Engineer: The target is a DUF3892 domain-containing protein from Micrococcales: MADAEIKNVRKNREGDITHVGVTGRWVWTVAQVVSSVEAGSNTFYVMCPRRANVIVAKTARGYKFLKTTADTTTKNNLDSLPPL

The starting nanobody is: EVQLLESGGGEVQPGGSLRLSCAASGFSSSLNPVSWYRQAPGKQREWVSTIFDDGDAEYAESVKGRFTISRDNAKNTLYLQMSSLRAEDTAVYYCATSSPQFSIGSDDGYTYWGQGTLVTVKP

Modelled complex:
């Protein structure tokens, strides 16, 4: 089990996060991270500026996405990371 | 089991071209980002390019405009087309992917690596 820092994100044209990772080091799709978190295989975090854990959330219609434990209704800590 | 096998390396003159191949098995290259890296003797491994699952690509600044990454989904194979080669491009080239079977490892990206293929650009 690894505990991995996400430093960079890639977004589609709509602004949705599609990939996370560390530029030049590793890139995972959101689906890969969701699977890893739900299986308990790895943990992920961001520094904003202090550690915030990455968790899986669902929309009302059941669509899975990533957020952090430090996110608020108006703040998405993953969204503010530099691009991949 | 995830496996990656690079081929197509060789000697080339400056300004020449080569196409590297990366045969993938144990995962679908159309559903996972796949990257090329290179390592010159005595140097740290350097990222070269990534092709994402949606087909878009990114490149290191040092190779932008000269290298093109692509994918053949029917063969589950990645390519790196290298043009306008320079002596500084001499390195062992590796393809790599992150697998859903996440390996415990360093902060180097939790990545499966091939064994590499040598590209030599003669001075």
């Amino acid at each position: 089990m690894a505990d991995a820092e996400i430093k960079n994100v890639r977004k589609n044209r709509e602004g949705d996060i599609t990939h996370v990772g560390v530029t030049g080091r590793w890139v995972w799709t959101v689906a890969q991270v969701v699977s890893s978190v739900e299986a308990g295989s790895n943990t992920f975090y961001v520094m904003c500026p202090r550690r915030a854990n990455v968790i899986v959330a669902k929309t009302a219609r059941g669509y899975k996405f990533l957020k952090t434990t430090a996110d608020t209704t108006t703040k998405n800590n993953l969204d503010s990371l530099p691009p991949l | 089991e995830v496996q990656l096998l690079e081929s197509g390396g060789g000697e080339v003159q400056p300004g020449g071209s080569l196409r590297l191949s990366c045969a993938a098995s144990g995962f679908s290259s159309s559903l996972n980002p796949v990257s090329w890296y290179r390592q010159a003797p005595g140097k740290q491994r350097e990222w070269v390019s990534t092709i994402f699952d949606d087909g878009d690509a990114e490149y290191a600044e040092s190779v932008k405009g000269r290298f093109t990454i692509s994918r053949d989904n029917a063969k589950n194979t990645l390519y790196l087309q290298m043009s306008s080669l320079r002596a500084e491009d001499t390195a062992v080239y590796y393809c790599a992917t992150s697998s859903p079977q996440f390996s415990i490892g360093s902060d180097d990206g939790y990545t499966y690596w091939g064994q590499g293929t040598l590209v030599t650009v003669k001075p």

Analyst: All structures and binding outcomes here are computed rather than measured.

Engineer: The first trial gives the binder D56S+P100Y+F102Y+G109E, at positions with no reliable starting contacts. What happens?

Analyst: Computed binding goes down. Neither design docks convincingly, so contacts can't explain why.

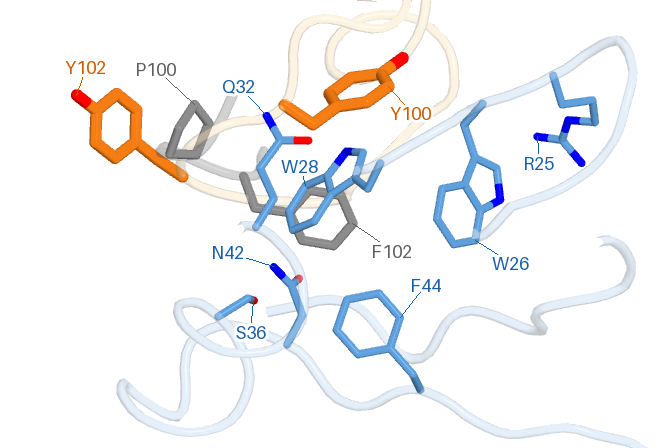
Binder mutations F102Y+P100Y near target W26, W28 and Q32, with old side chains gray, new ones orange and target residues blue. Only one of the repeated predictions is pictured each time, with dashes for its possible hydrogen bonds; the description keeps to bonds found in a majority of the models.

Engineer: Again from the start, what about E58I+S98D+S99L+D107P?

Analyst: Predicted affinity rises, making this the incumbent. In CDR3, P107 nestles against target A4, W26 and W28, while D98 meets both tryptophans and hydrogen-bonds to the target's V27 backbone. Binder I58 reaches target L84; binder L99 has no stable partner. Proline's ring plausibly suits the aromatic patch better than aspartate, though no mutation is isolated.

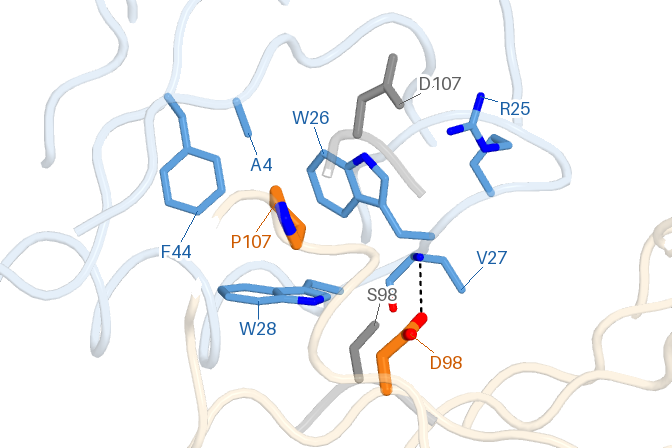
S98D+D107P beside target A4, W26, V27 and W28.

Engineer: Next is F52Q+D53R+P100I+Y110R. Binder F52 lies against target R10, H19, V27 and L84, and D53 hydrogen-bonds to that histidine. Binder P100 contacts target W28 and Q32, and Y110 grazes that tryptophan.

Analyst: Computed binding goes down sharply, leaving no reliable pose. Losing the phenyl ring and adding positive charge near target R10 may both hurt.

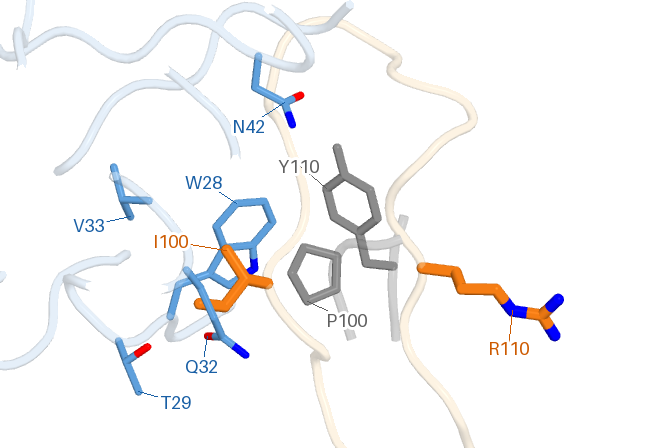
P100I+Y110R overlaid on the incumbent's pose near target W28 and Q32.

Engineer: And F52S+S106T+P107V? It changes that same phenylalanine, a serine brushing target A2, and the proline on the target's tryptophans.

Analyst: It badly underperforms in silico and can't be placed confidently. Two packing sites probably suffer together.

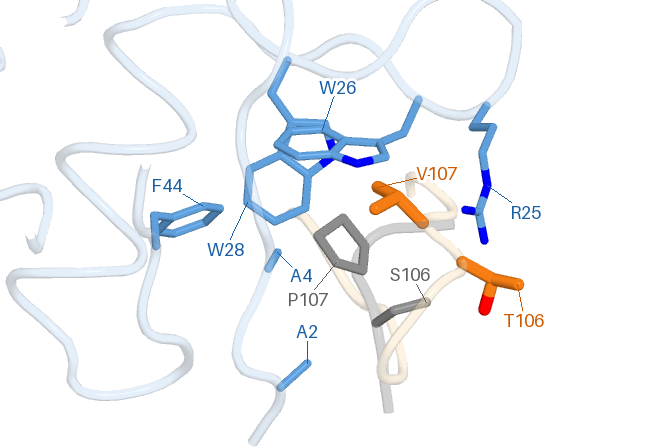
P107V+S106T near target A2, W26 and W28.

Engineer: D53E+I58L+D98S+P107L alters the binder's partners for target H19, L84 and both tryptophans. How does it fare?

Analyst: Predicted affinity falls, and docking becomes uncertain. Leucine is nonpolar but lacks proline's backbone constraint, which may matter here.

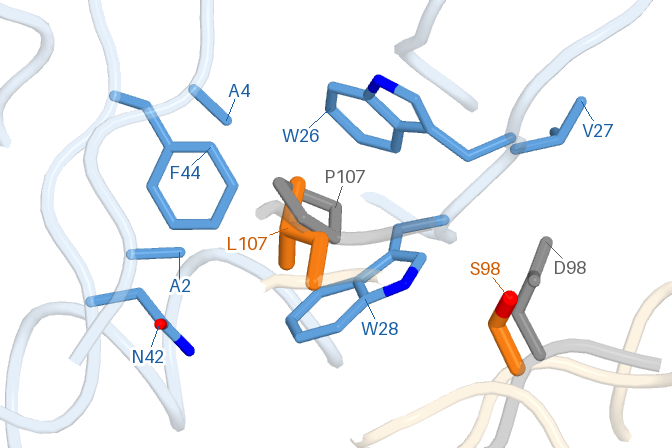
P107L+D98S near target W26, V27 and W28.

Engineer: What about L31Q+D53T+D56W? Binder L31 skims target T29, D53 bonds to target H19, and D56 forms a salt bridge with target R10.

Analyst: Computed binding goes down steeply, with no dependable pose. Removing two CDR2 acids beside the target's arginine and histidine is a possible cause.

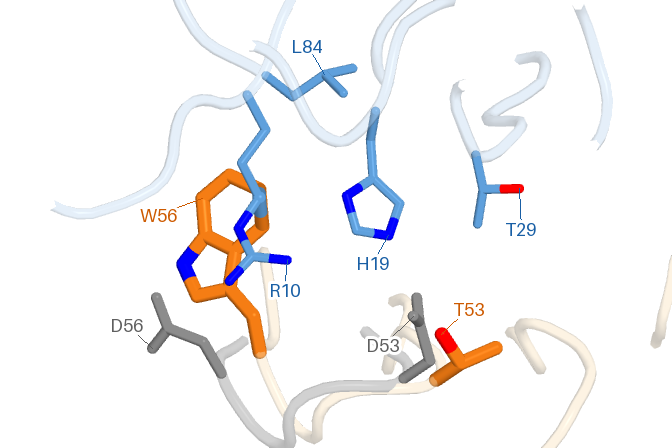
D56W+D53T near target R10 and H19.

Engineer: Then comes P33G+D54S+P100L+D108A. In CDR1, P33 rests on target V27 and T29. Binder P100 meets target W28 and Q32, while D54 and D108 pair with target R10 and R25, respectively.

Analyst: Predicted affinity falls a long way. No trustworthy complex emerges, perhaps because two salt bridges disappear as two loops loosen.

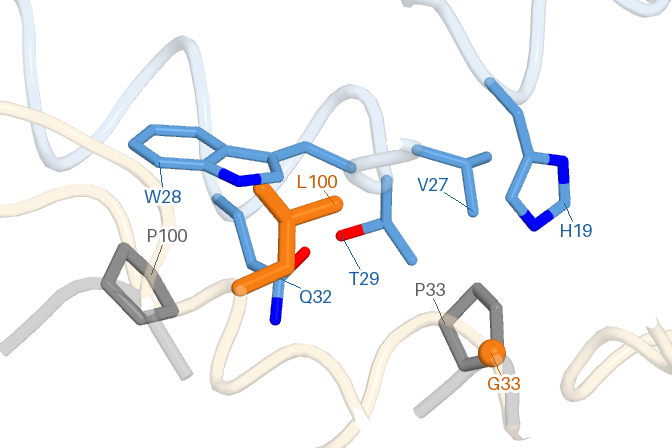
P100L+P33G overlaid on the incumbent's pose near target V27, W28 and Q32.

Engineer: F52M+D53N+D56Y+P107A changes the CDR2 cluster facing target R10 and H19, plus the proline on the tryptophan patch. The result?

Analyst: It underperforms heavily in silico, without a settled pose. Lost negative charge and reduced ring packing could both contribute.

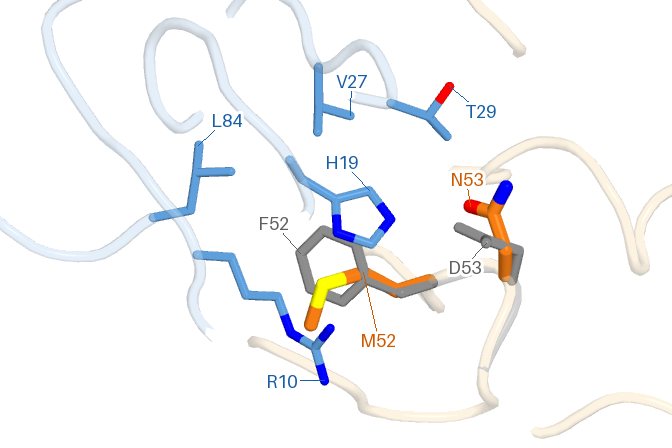
F52M+D53N overlaid on the incumbent's pose near target R10 and H19.

Engineer: And P33V+D53E+G105S? The proline contacts target V27 and T29, the aspartate bonds to target H19, and the glycine grazes target A2.

Analyst: Computed binding goes up, and all three carry forward. Binder V33 sits against target V27, E53 keeps the histidine bond, and S105 has no consistent partner. Binder F52 loses target V27 and L84, so contacts don't readily explain the gain. Evidently D53E, part of an earlier loss, is tolerable.

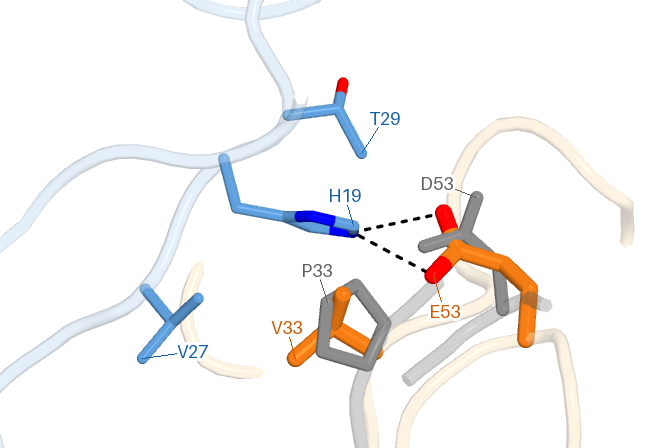
P33V+D53E beside target H19, V27 and T29.

Engineer: Next is L31F+F52V+S103D. Binder L31 now has no lasting contact, F52 still covers target R10 and H19, and S103 brushes target M1 and A2.

Analyst: Predicted affinity falls sharply, and the pose is unresolved. Valine may be too short to replace the phenyl ring.

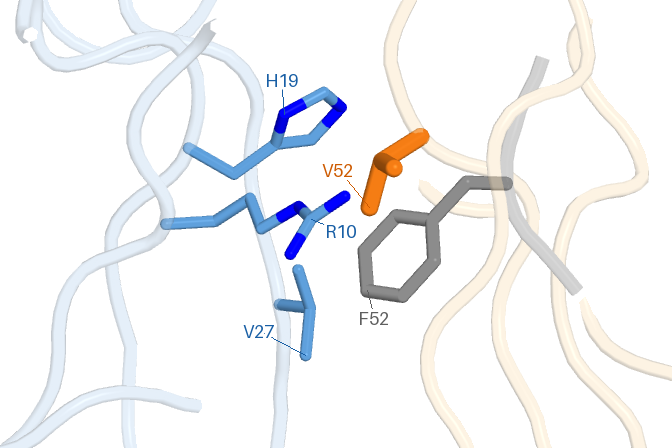
F52V near target R10, H19 and V27.

Engineer: What of F102L+I104W+D108Y? Binder F102 skims target W28 and N42, I104 skims target M1 and A2, and D108 salt-bridges target R25.

Analyst: Computed binding is about level, so the incumbent stays. Binder Y108 lies against target A2, A4 and W26 and hydrogen-bonds to the target's D3 backbone, possibly offsetting the lost bridge. Binder W104 grazes target A39 and S41, and the leucine has no stable partner.

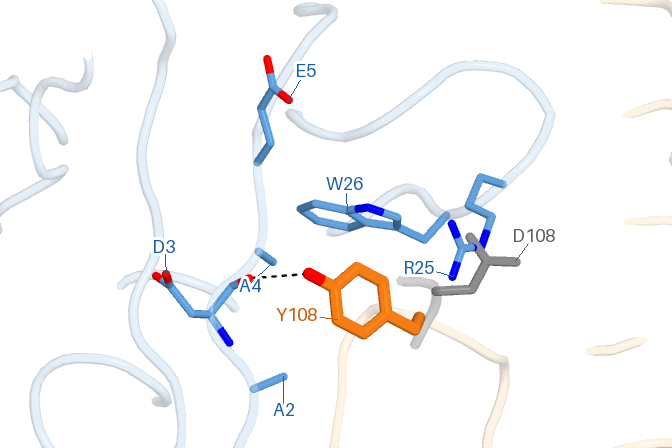
D108Y near target D3, A4, R25 and W26.

Engineer: Q101P+F102P+Y110P puts three prolines into CDR3. Of the old residues, only F102 makes even light contact, with target W28 and N42.

Analyst: It outperforms in silico and becomes the incumbent. Among the prolines, only P110 brushes the target, at R25. Elsewhere, binder F52 regains target L84, S105 meets target W28, and the S103 backbone bonds to target S41. A stiffer loop may position its other residues better.

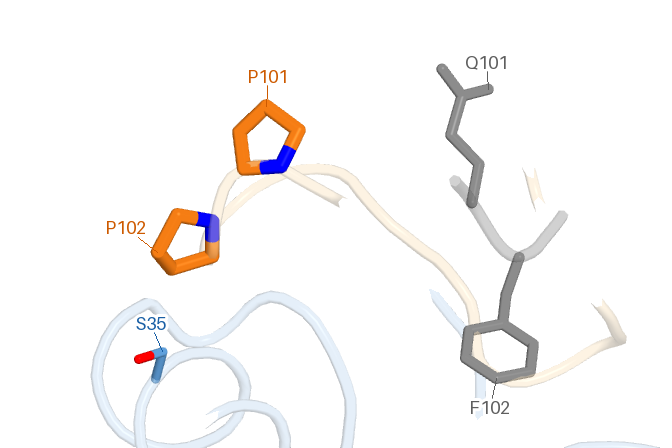
F102P+Q101P near target S35, with the old binder overlaid on the new pose.

Engineer: And E53L+S105Y+S106G+P110I? Binder E53 bonds to target H19, and S105 engages target W28 and N42. Binder S106 grazes those two and target A2, while P110 skims target R25.

Analyst: Predicted affinity falls. The pose shifts, and none of the new residues holds a contact. Binder N32 takes over target H19, but P107 loses target A4. The rearranged contacts apparently don't repay those lost.

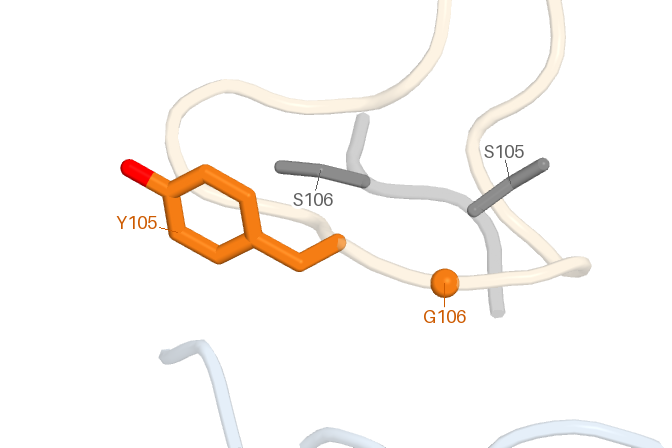
S105Y+S106G, with the old binder overlaid on the new pose and no target residue close enough to draw.

Engineer: How about V33Y+F52W+P107W? Binder V33 touches target V27, F52 touches target R10, H19 and L84, and P107 sits among target A2, A4, W26, W28, N42 and F44.

Analyst: Computed binding goes down drastically, with no credible docking. These sites probably lack room for larger rings.

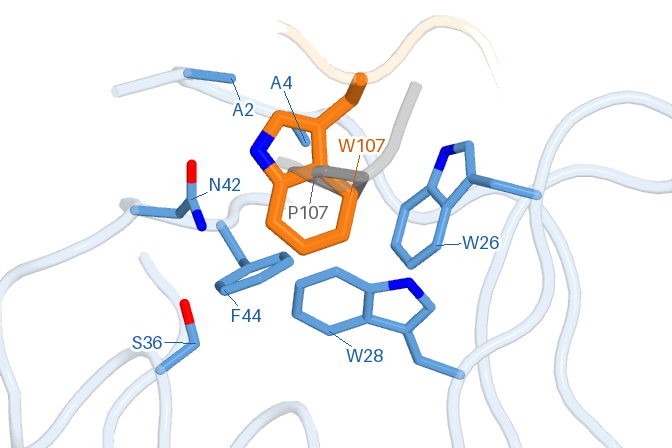
P107W overlaid on the incumbent's pose near target W26, W28 and F44.

Engineer: Next is S29I+P100F+I104P+T111A. Binder P100 lightly touches target Q32, and I104 brushes target S41; the other two lack stable contacts.

Analyst: Predicted affinity rises, giving a new incumbent. Binder F100 spreads over target helix residues A31, Q32 and S35, P104 grazes target S41 and N42, and the other two remain unengaged. Binder D108 and the G109 backbone gain bonds to target R25, though some contacts elsewhere disappear. Covering the helix may help, but the credit is shared.

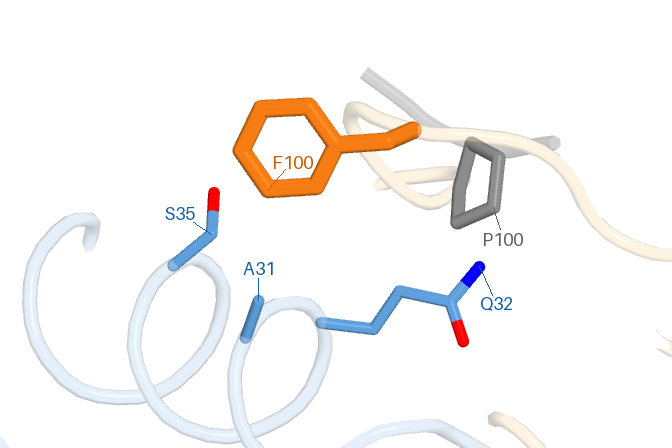
P100F beside target A31, Q32 and S35, with the old binder overlaid on the new pose.

Engineer: And V34M+D56G+L99R+F100P? Binder V34 has no regular partner, D56 salt-bridges target R10, the L99 backbone bonds to target Q32, and F100 covers the helix.

Analyst: Computed binding is essentially unchanged, so the incumbent stays. Binder G56 and R99 only skim target R10 and Q32, and the methionine and proline hold no contacts. Binder F52 gains target L84 and P107 gains target F44, perhaps compensating. Neither D56 nor F100 looks indispensable.

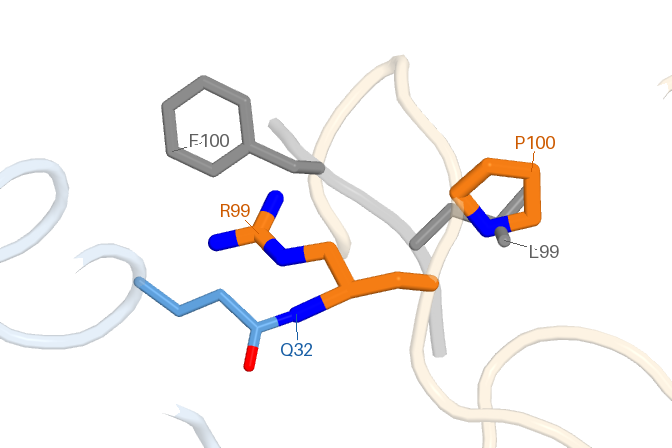
F100P+L99R near target Q32, with the old binder overlaid on the new pose.

Engineer: Which design is best overall?

Analyst: The incumbent established by S29I+P100F+I104P+T111A, which far outperforms the start in silico and has a confidently predicted interface: EVQLLESGGGEVQPGGSLRLSCAASGFSISLNVVSWYRQAPGKQREWVSTIFEDGDAIYAESVKGRFTISRDNAKNTLYLQMSSLRAEDTAVYYCATDLFPPSPSSPDGPAYWGQGTLVTVKP

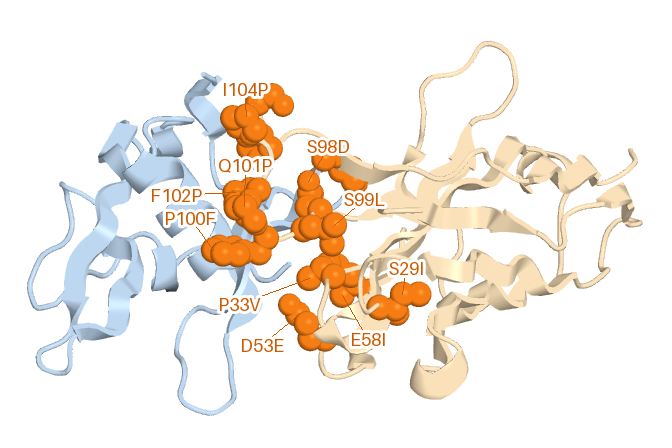
The final complex, with the target pale blue, the binder pale orange and side chains changed from the start as orange spheres.

Engineer: What does this target want from a binder?

Analyst: The predictions favor a proline-rich CDR3, with compact P107 against target A4, W26 and W28, and D98 hydrogen-bonding to that last tryptophan. In CDR2, they favor F52 on target R10 and H19, with acids at 53 and 54 for the histidine and arginine. Modest nonpolar residues at binder 33 and 58 cover target V27 and L84. Framework Y37 bonds to the target's R25 backbone, and framework W47 rests on target T23 and G24. Binder positions 56, 100 and 108 appear more adaptable.

The predictions argue against stripping several CDR2 acids or replacing binder F52 or P107. Every replacement of those two, larger or smaller, comes with lower computed binding, though always alongside other mutations.